# Fitting a minibinder to an anti-anti-sigma factor

The surface that this binder covers on an anti-anti-sigma factor from Amycolatopsis has two parts. One is a largely helical patch of leucines, valines and small residues, with arginines at its edge. The other is a loop near the N terminus that presents a phenylalanine.

Target sequence: MVRFRPETRPRAEGANLVSDEPRTPLTERLLDLAVEYRSGMSVIHAAGEIDLSTAPRLAETLAEQPGTVVLDLTAVAFLSAAGVQAMLEVRGRGRELRLVAPRSCRANRVLDLTGLTSVLPRYESVCEAVAP

Starting minibinder, 93 residues: SQKEALKEAFARLLLEVAEELPLTDEAYNLMELIWVRFKHFVETGEFGDLESAARDFQRAMVAKNPDFTEEHKEKLRRRVEEAIAKLRELTGQ

Co-folded model of the target and the binder:
Amino acid sequence: MVRFRPETRPRAEGANLVSDEPRTPLTERLLDLAVEYRSGMSVIHAAGEIDLSTAPRLAETLAEQPGTVVLDLTAVAFLSAAGVQAMLEVRGRGRELRLVAPRSCRANRVLDLTGLTSVLPRYESVCEAVAP
Amino acid sequence: SQKEALKEAFARLLLEVAEELPLTDEAYNLMELIWVRFKHFVETGEFGDLESAARDFQRAMVAKNPDFTEEHKEKLRRRVEEAIAKLRELTGQ
Repeated sequence: MVRFRPETRPRAEGANLVSDEPRTPLTERLLDLAVEYRSGMSVIHAAGEIDLSTAPRLAETLAEQPGTVVLDLTAVAFLSAAGVQAMLEVRGRGRELRLVAPRSCRANRVLDLTGLTSVLPRYESVCEAVAP
Repeated sequence: SQKEALKEAFARLLLEVAEELPLTDEAYNLMELIWVRFKHFVETGEFGDLESAARDFQRAMVAKNPDFTEEHKEKLRRRVEEAIAKLRELTGQ
């Protein structure tokens, strides 16, 4: 399989969504996932880092939700390739995943540069994401 | 297969750029995210977006490597254009 970095084992590979905050090596950084239900949809509010160590929790939470899922990225500080795979897997299973990333959200720069919104629709707010 | 050939063509672009240009850690991270997206499009048969992935990659590398010289940018441009030509060949465009 293709390796882009010169090293044999990449660390958690993702983009720092907060420009002045380094990716922390400390285990005290955690991913918080808060699930609520609105308008017949699961809404997951993610805060913190979606990296190699936390992406499995995101994947599990996404897999547990019935129907259309809304993932709120407003407070996400770091997003890894593993996290992106977890999000795309929802779509690959025939379920709809909607992203909330308001224009002021730092995740938007990464979403724009990587082109992820071409398959994962993006909304300015949870209210818009759950609207008919 | 066509899917494997498409993945090989895009992976070649990423490998050539990674070997030939001085990338920041952030640029490597974006490269990985774009790679995941590209593989998804190939596996689901959404071939219409493959060229846009190569152009997104070019834009992302320029954005995240502020020390690129004009020579670096030209080499990147040439590699991206070569990849797009190959992707078009493989998709019959």

Helix 2 of the binder supplies most of the interface. Beside it, helix 1 meets target V2 and F4, and helix 3 covers target L113. All structures and effects on binding described here are computed predictions, not measurements. Each variant is built on and compared with the best design so far, called the parent.

## The two ends of helix 2

The first variant carries T44->H, at the C-terminal end of helix 2, where threonine makes no consistent contact with the target. Predicted affinity rises sharply, and this variant becomes the parent. The histidine rests against target G92, while binder N29 loses a hydrogen bond to target R5. Glycine leaves its backbone exposed, and the ring probably covers a surface that threonine is too short to reach.

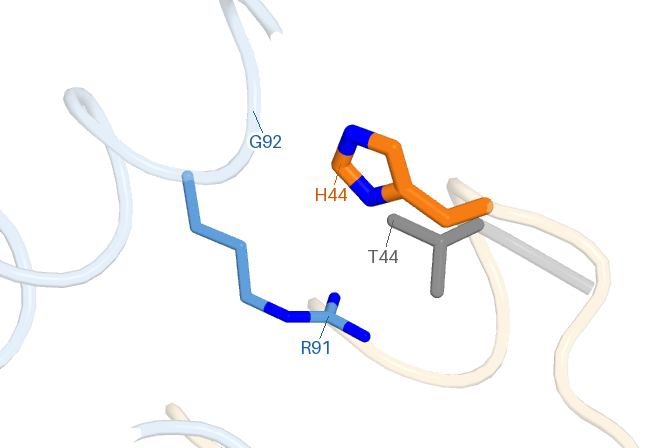
T44->H beside target R91 and G92, with the old side chain gray, the new one orange and target residues blue. Throughout, dashed lines are the polar contacts of just the one model drawn; the text counts only contacts that most of the models share.

Next, D25->Q at the other end of helix 2 is paired with D56->R in helix 3. In the parent, D25 forms a salt bridge with target R9, and D56 only grazes target L113, T114 and G115. Computed binding goes down steeply, and the parent stays. The complex is too uncertain to show new contacts. Losing the salt bridge or adding positive charge near an arginine-bearing surface could each be responsible.

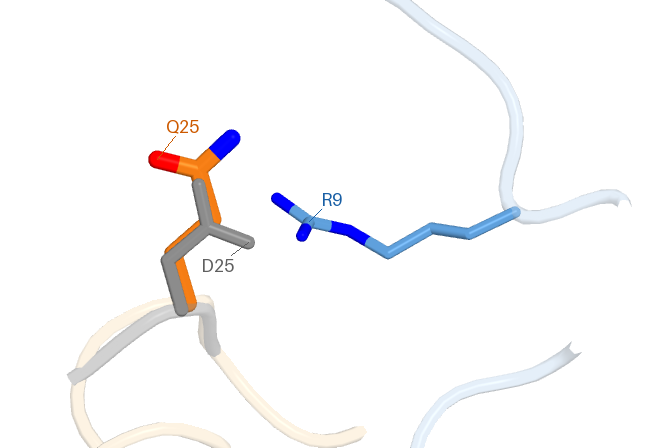
D25->Q near target R9, with the variant superimposed on the parent's pose.

## The early turns of helix 2

Y28->G removes a tyrosine that lies against target F4, R5 and P6. Predicted affinity falls a long way, so the tyrosine is kept. The binder can no longer be placed reliably. Glycine offers the target's loop no side chain to rest on and also tends to destabilize helices, and both effects may contribute.

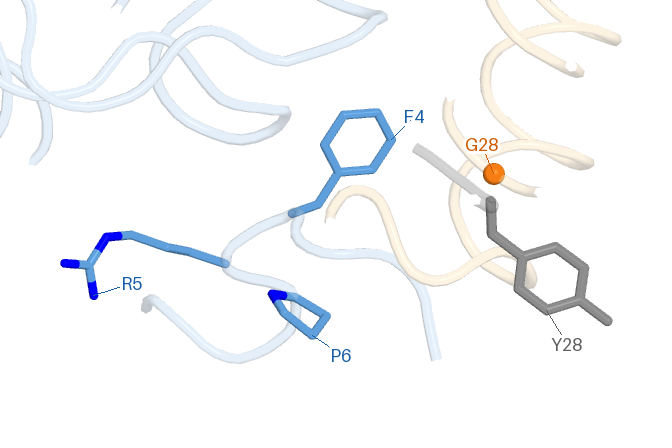
Y28->G with target F4, R5 and P6.

Binder L30 packs against target L113 and T114, and the replacement L30->T makes it smaller and more polar. The result is a large fall in predicted affinity, and the parent is retained. No dependable binding geometry emerges. Threonine probably lacks the reach and hydrophobic surface needed to meet the target's leucine.

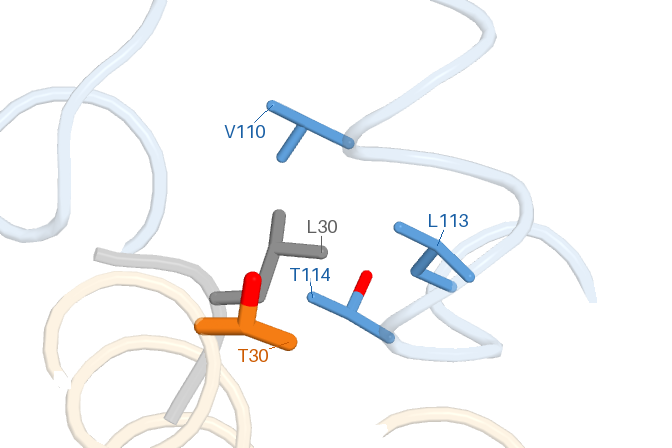
L30->T facing target V110, L113 and T114.

Another variant combines D25->P with M31->L, changing the aspartate paired with target R9 and a methionine that touches target F4. Computed binding goes far down, and neither replacement is kept. With the binder's placement unresolved, the cause is open: proline cannot form the salt bridge and restricts the backbone, while branched leucine may fit the ring differently from flexible methionine.

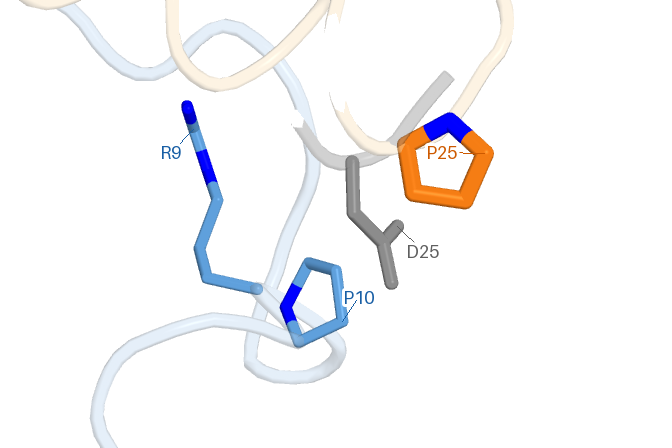
D25->P beside target R9 and P10.

## The body of helix 2 and the adjoining loop

In the loop after helix 2, E46->D shortens a glutamate that forms a salt bridge with target R91. Predicted affinity falls sharply, so glutamate stays. The prediction settles on no clear complex. Because the charge is unchanged, reach is the likely issue, since aspartate is one methylene shorter and may not meet the arginine.

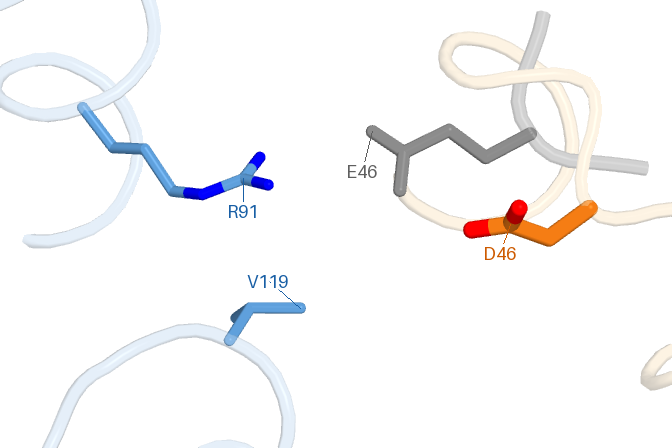
E46->D with target R91 and V119.

L33->Q and F41->I are made together in helix 2. The leucine sits among target S80, A81, V84 and T114, and the phenylalanine touches target V119. Computed binding goes down heavily, and the pair is dropped. There is no trustworthy structure to inspect. Burying a polar amide in the middle of the interface could be costly, although losing the aromatic ring may also matter.

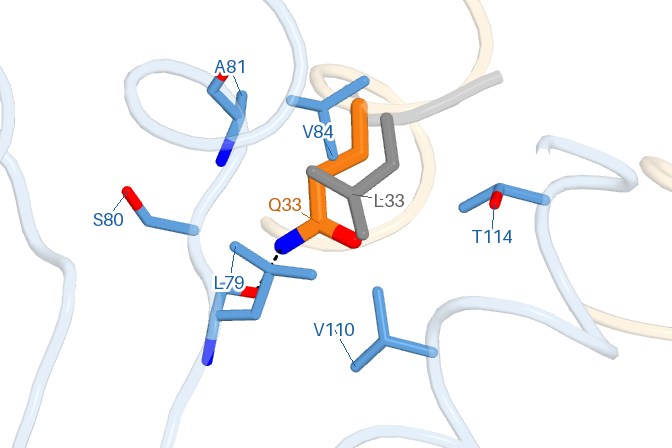
L33->Q among target L79, S80, A81, V84, V110 and T114.

L33->I changes the same leucine alone, keeping its size and hydrophobicity against target S80, A81, V84 and T114. Here computed binding goes up by a large margin, and the variant becomes the parent, with H44 carried along. Isoleucine touches the same residues, so its contacts alone do not explain the gain. One turn away, however, binder N29 gains a hydrogen bond to the backbone of target L79, suggesting that the different branching lets the helix sit more favorably.

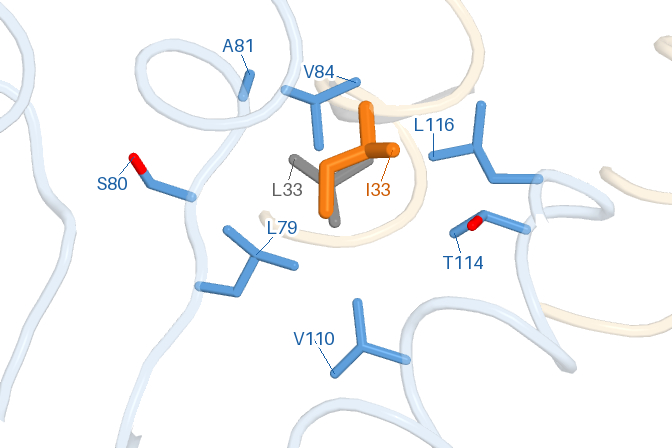
L33->I surrounded by target L79, S80, A81, V84, V110, T114 and L116.

The next variant joins N29->A with L30->D. Besides its hydrogen bond to target L79, N29 leans on target F78, while L30 now contacts target V110, L113 and T114. Predicted affinity falls far below that of the parent, which stands. A29 has no stable partner, D30 retains only T114, and binder E32 loses a salt bridge to target R5. A carboxylate probably suits this hydrophobic patch poorly, but its cost cannot be separated from that of removing the asparagine.

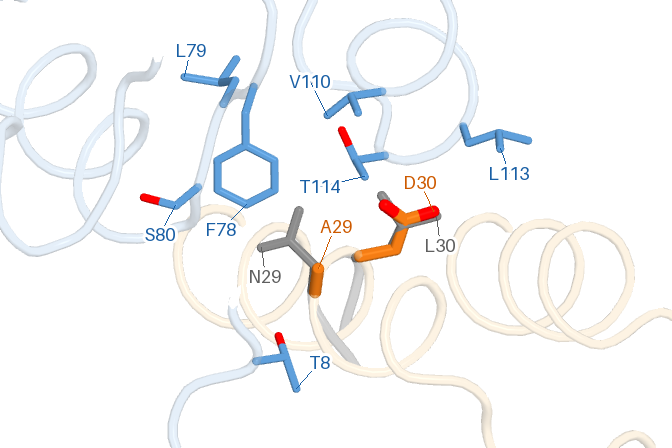
N29->A and L30->D with target F78, L79, S80, V110, L113 and T114.

M31->V puts a short, branched side chain in place of the methionine against target F4. Computed binding is essentially unchanged, and the parent keeps methionine. Valine still reaches the ring, and target R5 gains a salt bridge with binder D25 as it loses the one with binder E32. Position 31 seems to have some latitude, which hints that proline was the greater problem in the D25->P, M31->L pair, though leucine is not tested alone.

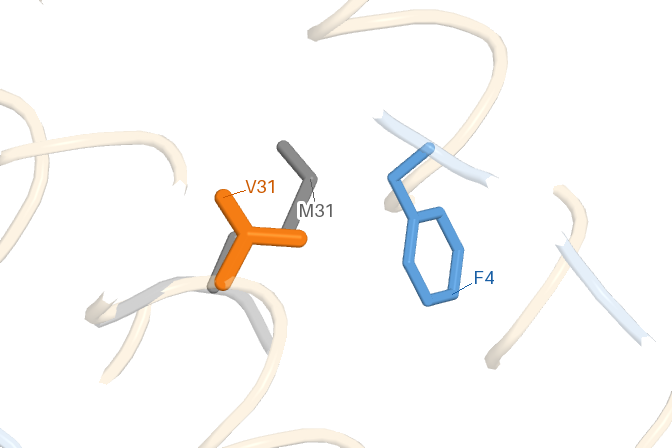
M31->V next to target F4.

Farther along the helix, H40->F and F41->H swap two neighbors. In the parent, H40 contacts target L88 and hydrogen-bonds to target R91, while F41 lies against target R91 and V119. Predicted affinity rises, and both replacements pass into the new parent. F40 spreads over target L88, R91 and G92, whereas H41 only brushes V119. Binder I33 also gains contact with target L116, and binder R37 with target V119. Broader nonpolar packing plausibly outweighs the lost hydrogen bond, but the credit belongs to the pair.

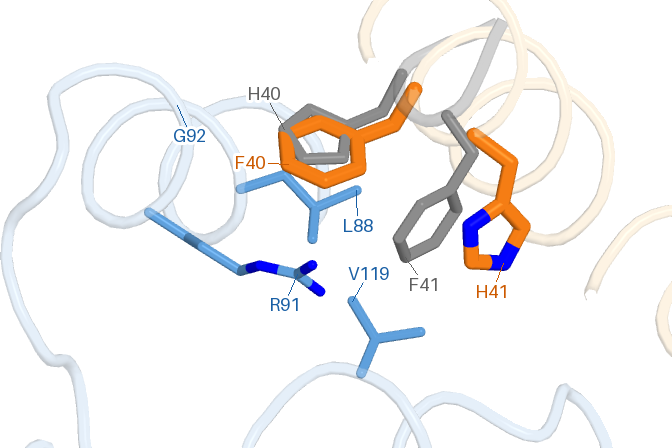
H40->F and F41->H opposite target L88, R91, G92 and V119.

L30->A and V36->A trim two hydrophobic side chains, the leucine on target V110, L113 and T114 and the valine on target V84 and Q85. Computed binding goes down, and the variant is set aside. Both alanines make only glancing contact. Binder N29 and R37 find new hydrogen bonds, to the target's A81 backbone and S118 respectively, but packing against target F78, L116 and V119 is reduced. The added polar contacts apparently do not repay the lost hydrophobic ones.

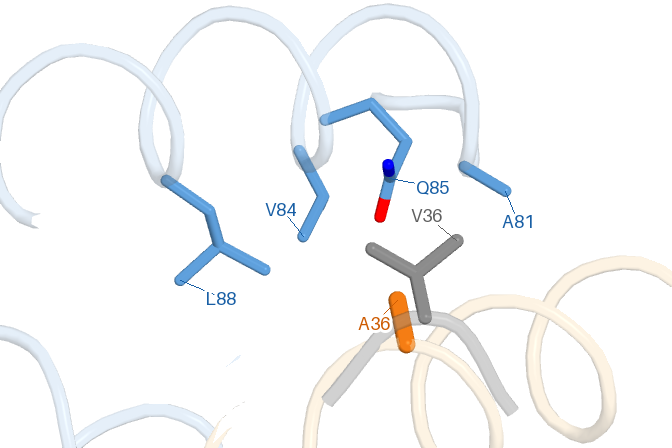
V36->A near target A81, V84, Q85 and L88.

## The flanking helices and the rim

In helix 1, L14->A shortens one of the side chains gathered around target F4. Predicted affinity holds about level, and the parent is unchanged. Alanine still touches F4, although binder L15 loses contact with target V2. The other residues around the ring probably make a large side chain unnecessary here.

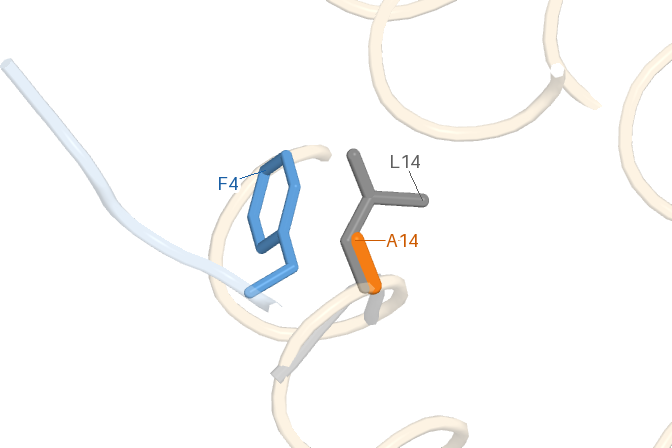
L14->A beside target F4.

The neighboring replacement, L15->E, puts a charge where leucine contacts target V2 and F4. Computed binding stays much the same, and the replacement is not carried forward. Glutamate only skims F4. Binder E32 picks up contact with that ring but gives up its salt bridge to target R5, which also parts from binder Y28. This edge may be exposed enough to keep the charge in water while the target's loop adjusts.

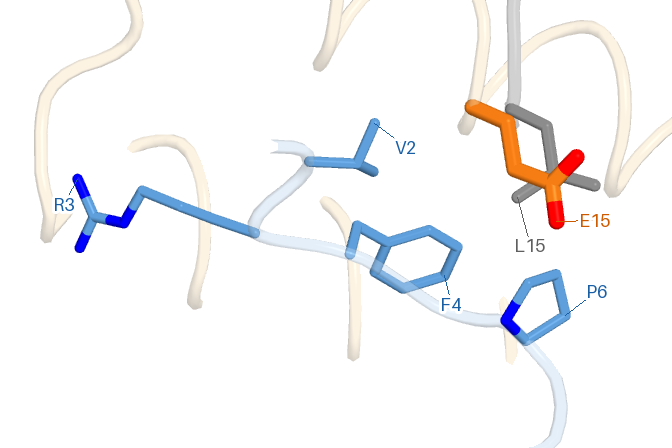
L15->E with target V2, R3, F4 and P6.

On helix 3, A60->I enlarges an alanine that sits against target L113. Predicted affinity falls, so alanine remains. Isoleucine touches both L113 and T114, binder R59 gains a hydrogen bond to the L113 backbone, and binder R37 reaches target L116. However, binder L30 loses target V110 and L113, and binder I33 loses L116. The added bulk seems to make its contacts at the expense of packing by helix 2.

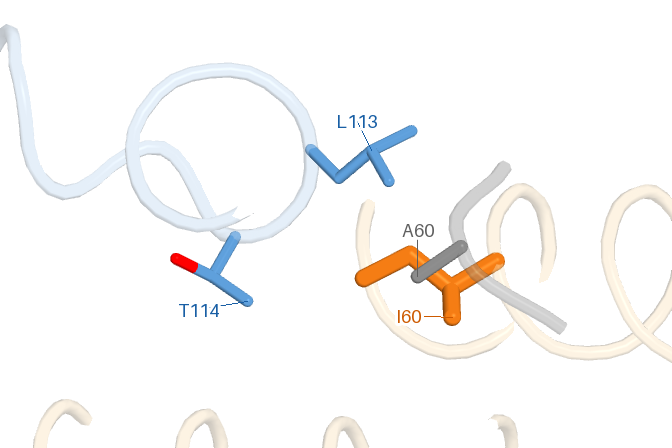
A60->I against target L113 and T114.

F40->M in helix 2 is combined with R59->Y in helix 3. F40 covers target L88, R91 and G92, while R59 lies along target L113 and hydrogen-bonds to the backbone of target D112. Computed binding goes down greatly, and the parent is kept. The modelled arrangement is too doubtful to assign contacts. Methionine lacks a flat ring, and tyrosine is unlikely to reproduce arginine's hydrogen bond, so either could be at fault.

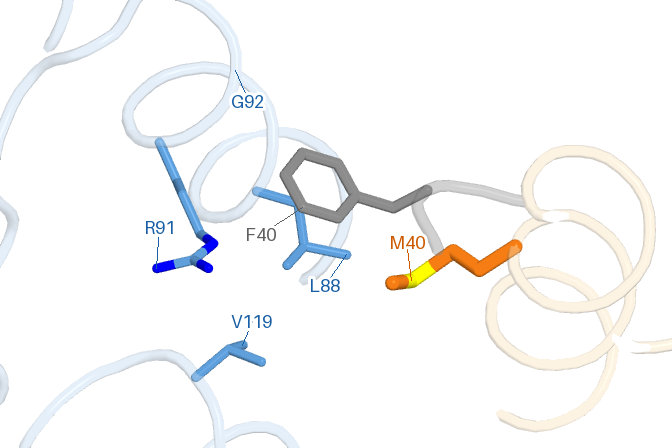
F40->M with target L88, R91, G92 and V119.

## The interface as a whole

The best design carries L33->I, H40->F, F41->H and T44->H. Its predicted affinity is far above that of the start, and its interface is modelled with confidence.

Final sequence: SQKEALKEAFARLLLEVAEELPLTDEAYNLMEIIWVRFKFHVEHGEFGDLESAARDFQRAMVAKNPDFTEEHKEKLRRRVEEAIAKLRELTGQ

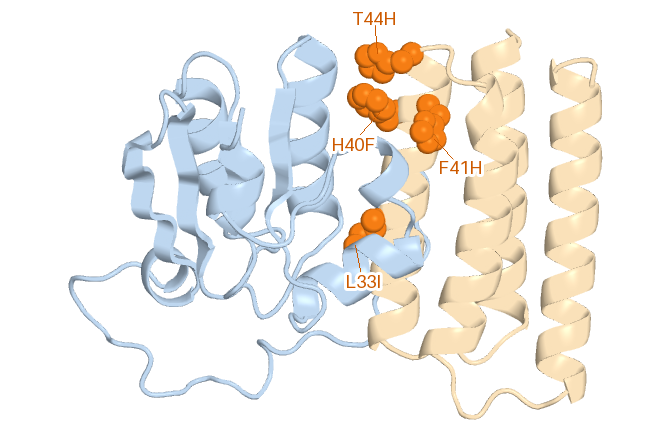
The final complex, with the target pale blue, the binder pale orange and side chains that differ from the start as orange spheres.

The predictions favor a binder whose helix 2 lays a closely fitted hydrophobic face on the target's helical patch. That means leucine at 30 against target V110, L113 and T114, and isoleucine at 33 between target V84 and T114. Valine at 36 and phenylalanine at 40, with histidine at 41, complete the face, although the evidence for these comes from paired replacements. Toward the ends, the predictions favor tyrosine at 28 on the target's N-terminal loop and histidine at 44 over target G92.

Among the binder's polar residues, position 46 does better with glutamate than aspartate opposite target R91. N29 and R59, which hydrogen-bond to the target's backbone, seem worth keeping, though neither is tested alone. Binder positions 14, 15 and 31, around target F4, each tolerate a replacement.

The changes to avoid, by these predictions, are glycine at 28, small or polar side chains in the hydrophobic face, and extra bulk at 60, where alanine appears to leave room for binder L30 to reach the target.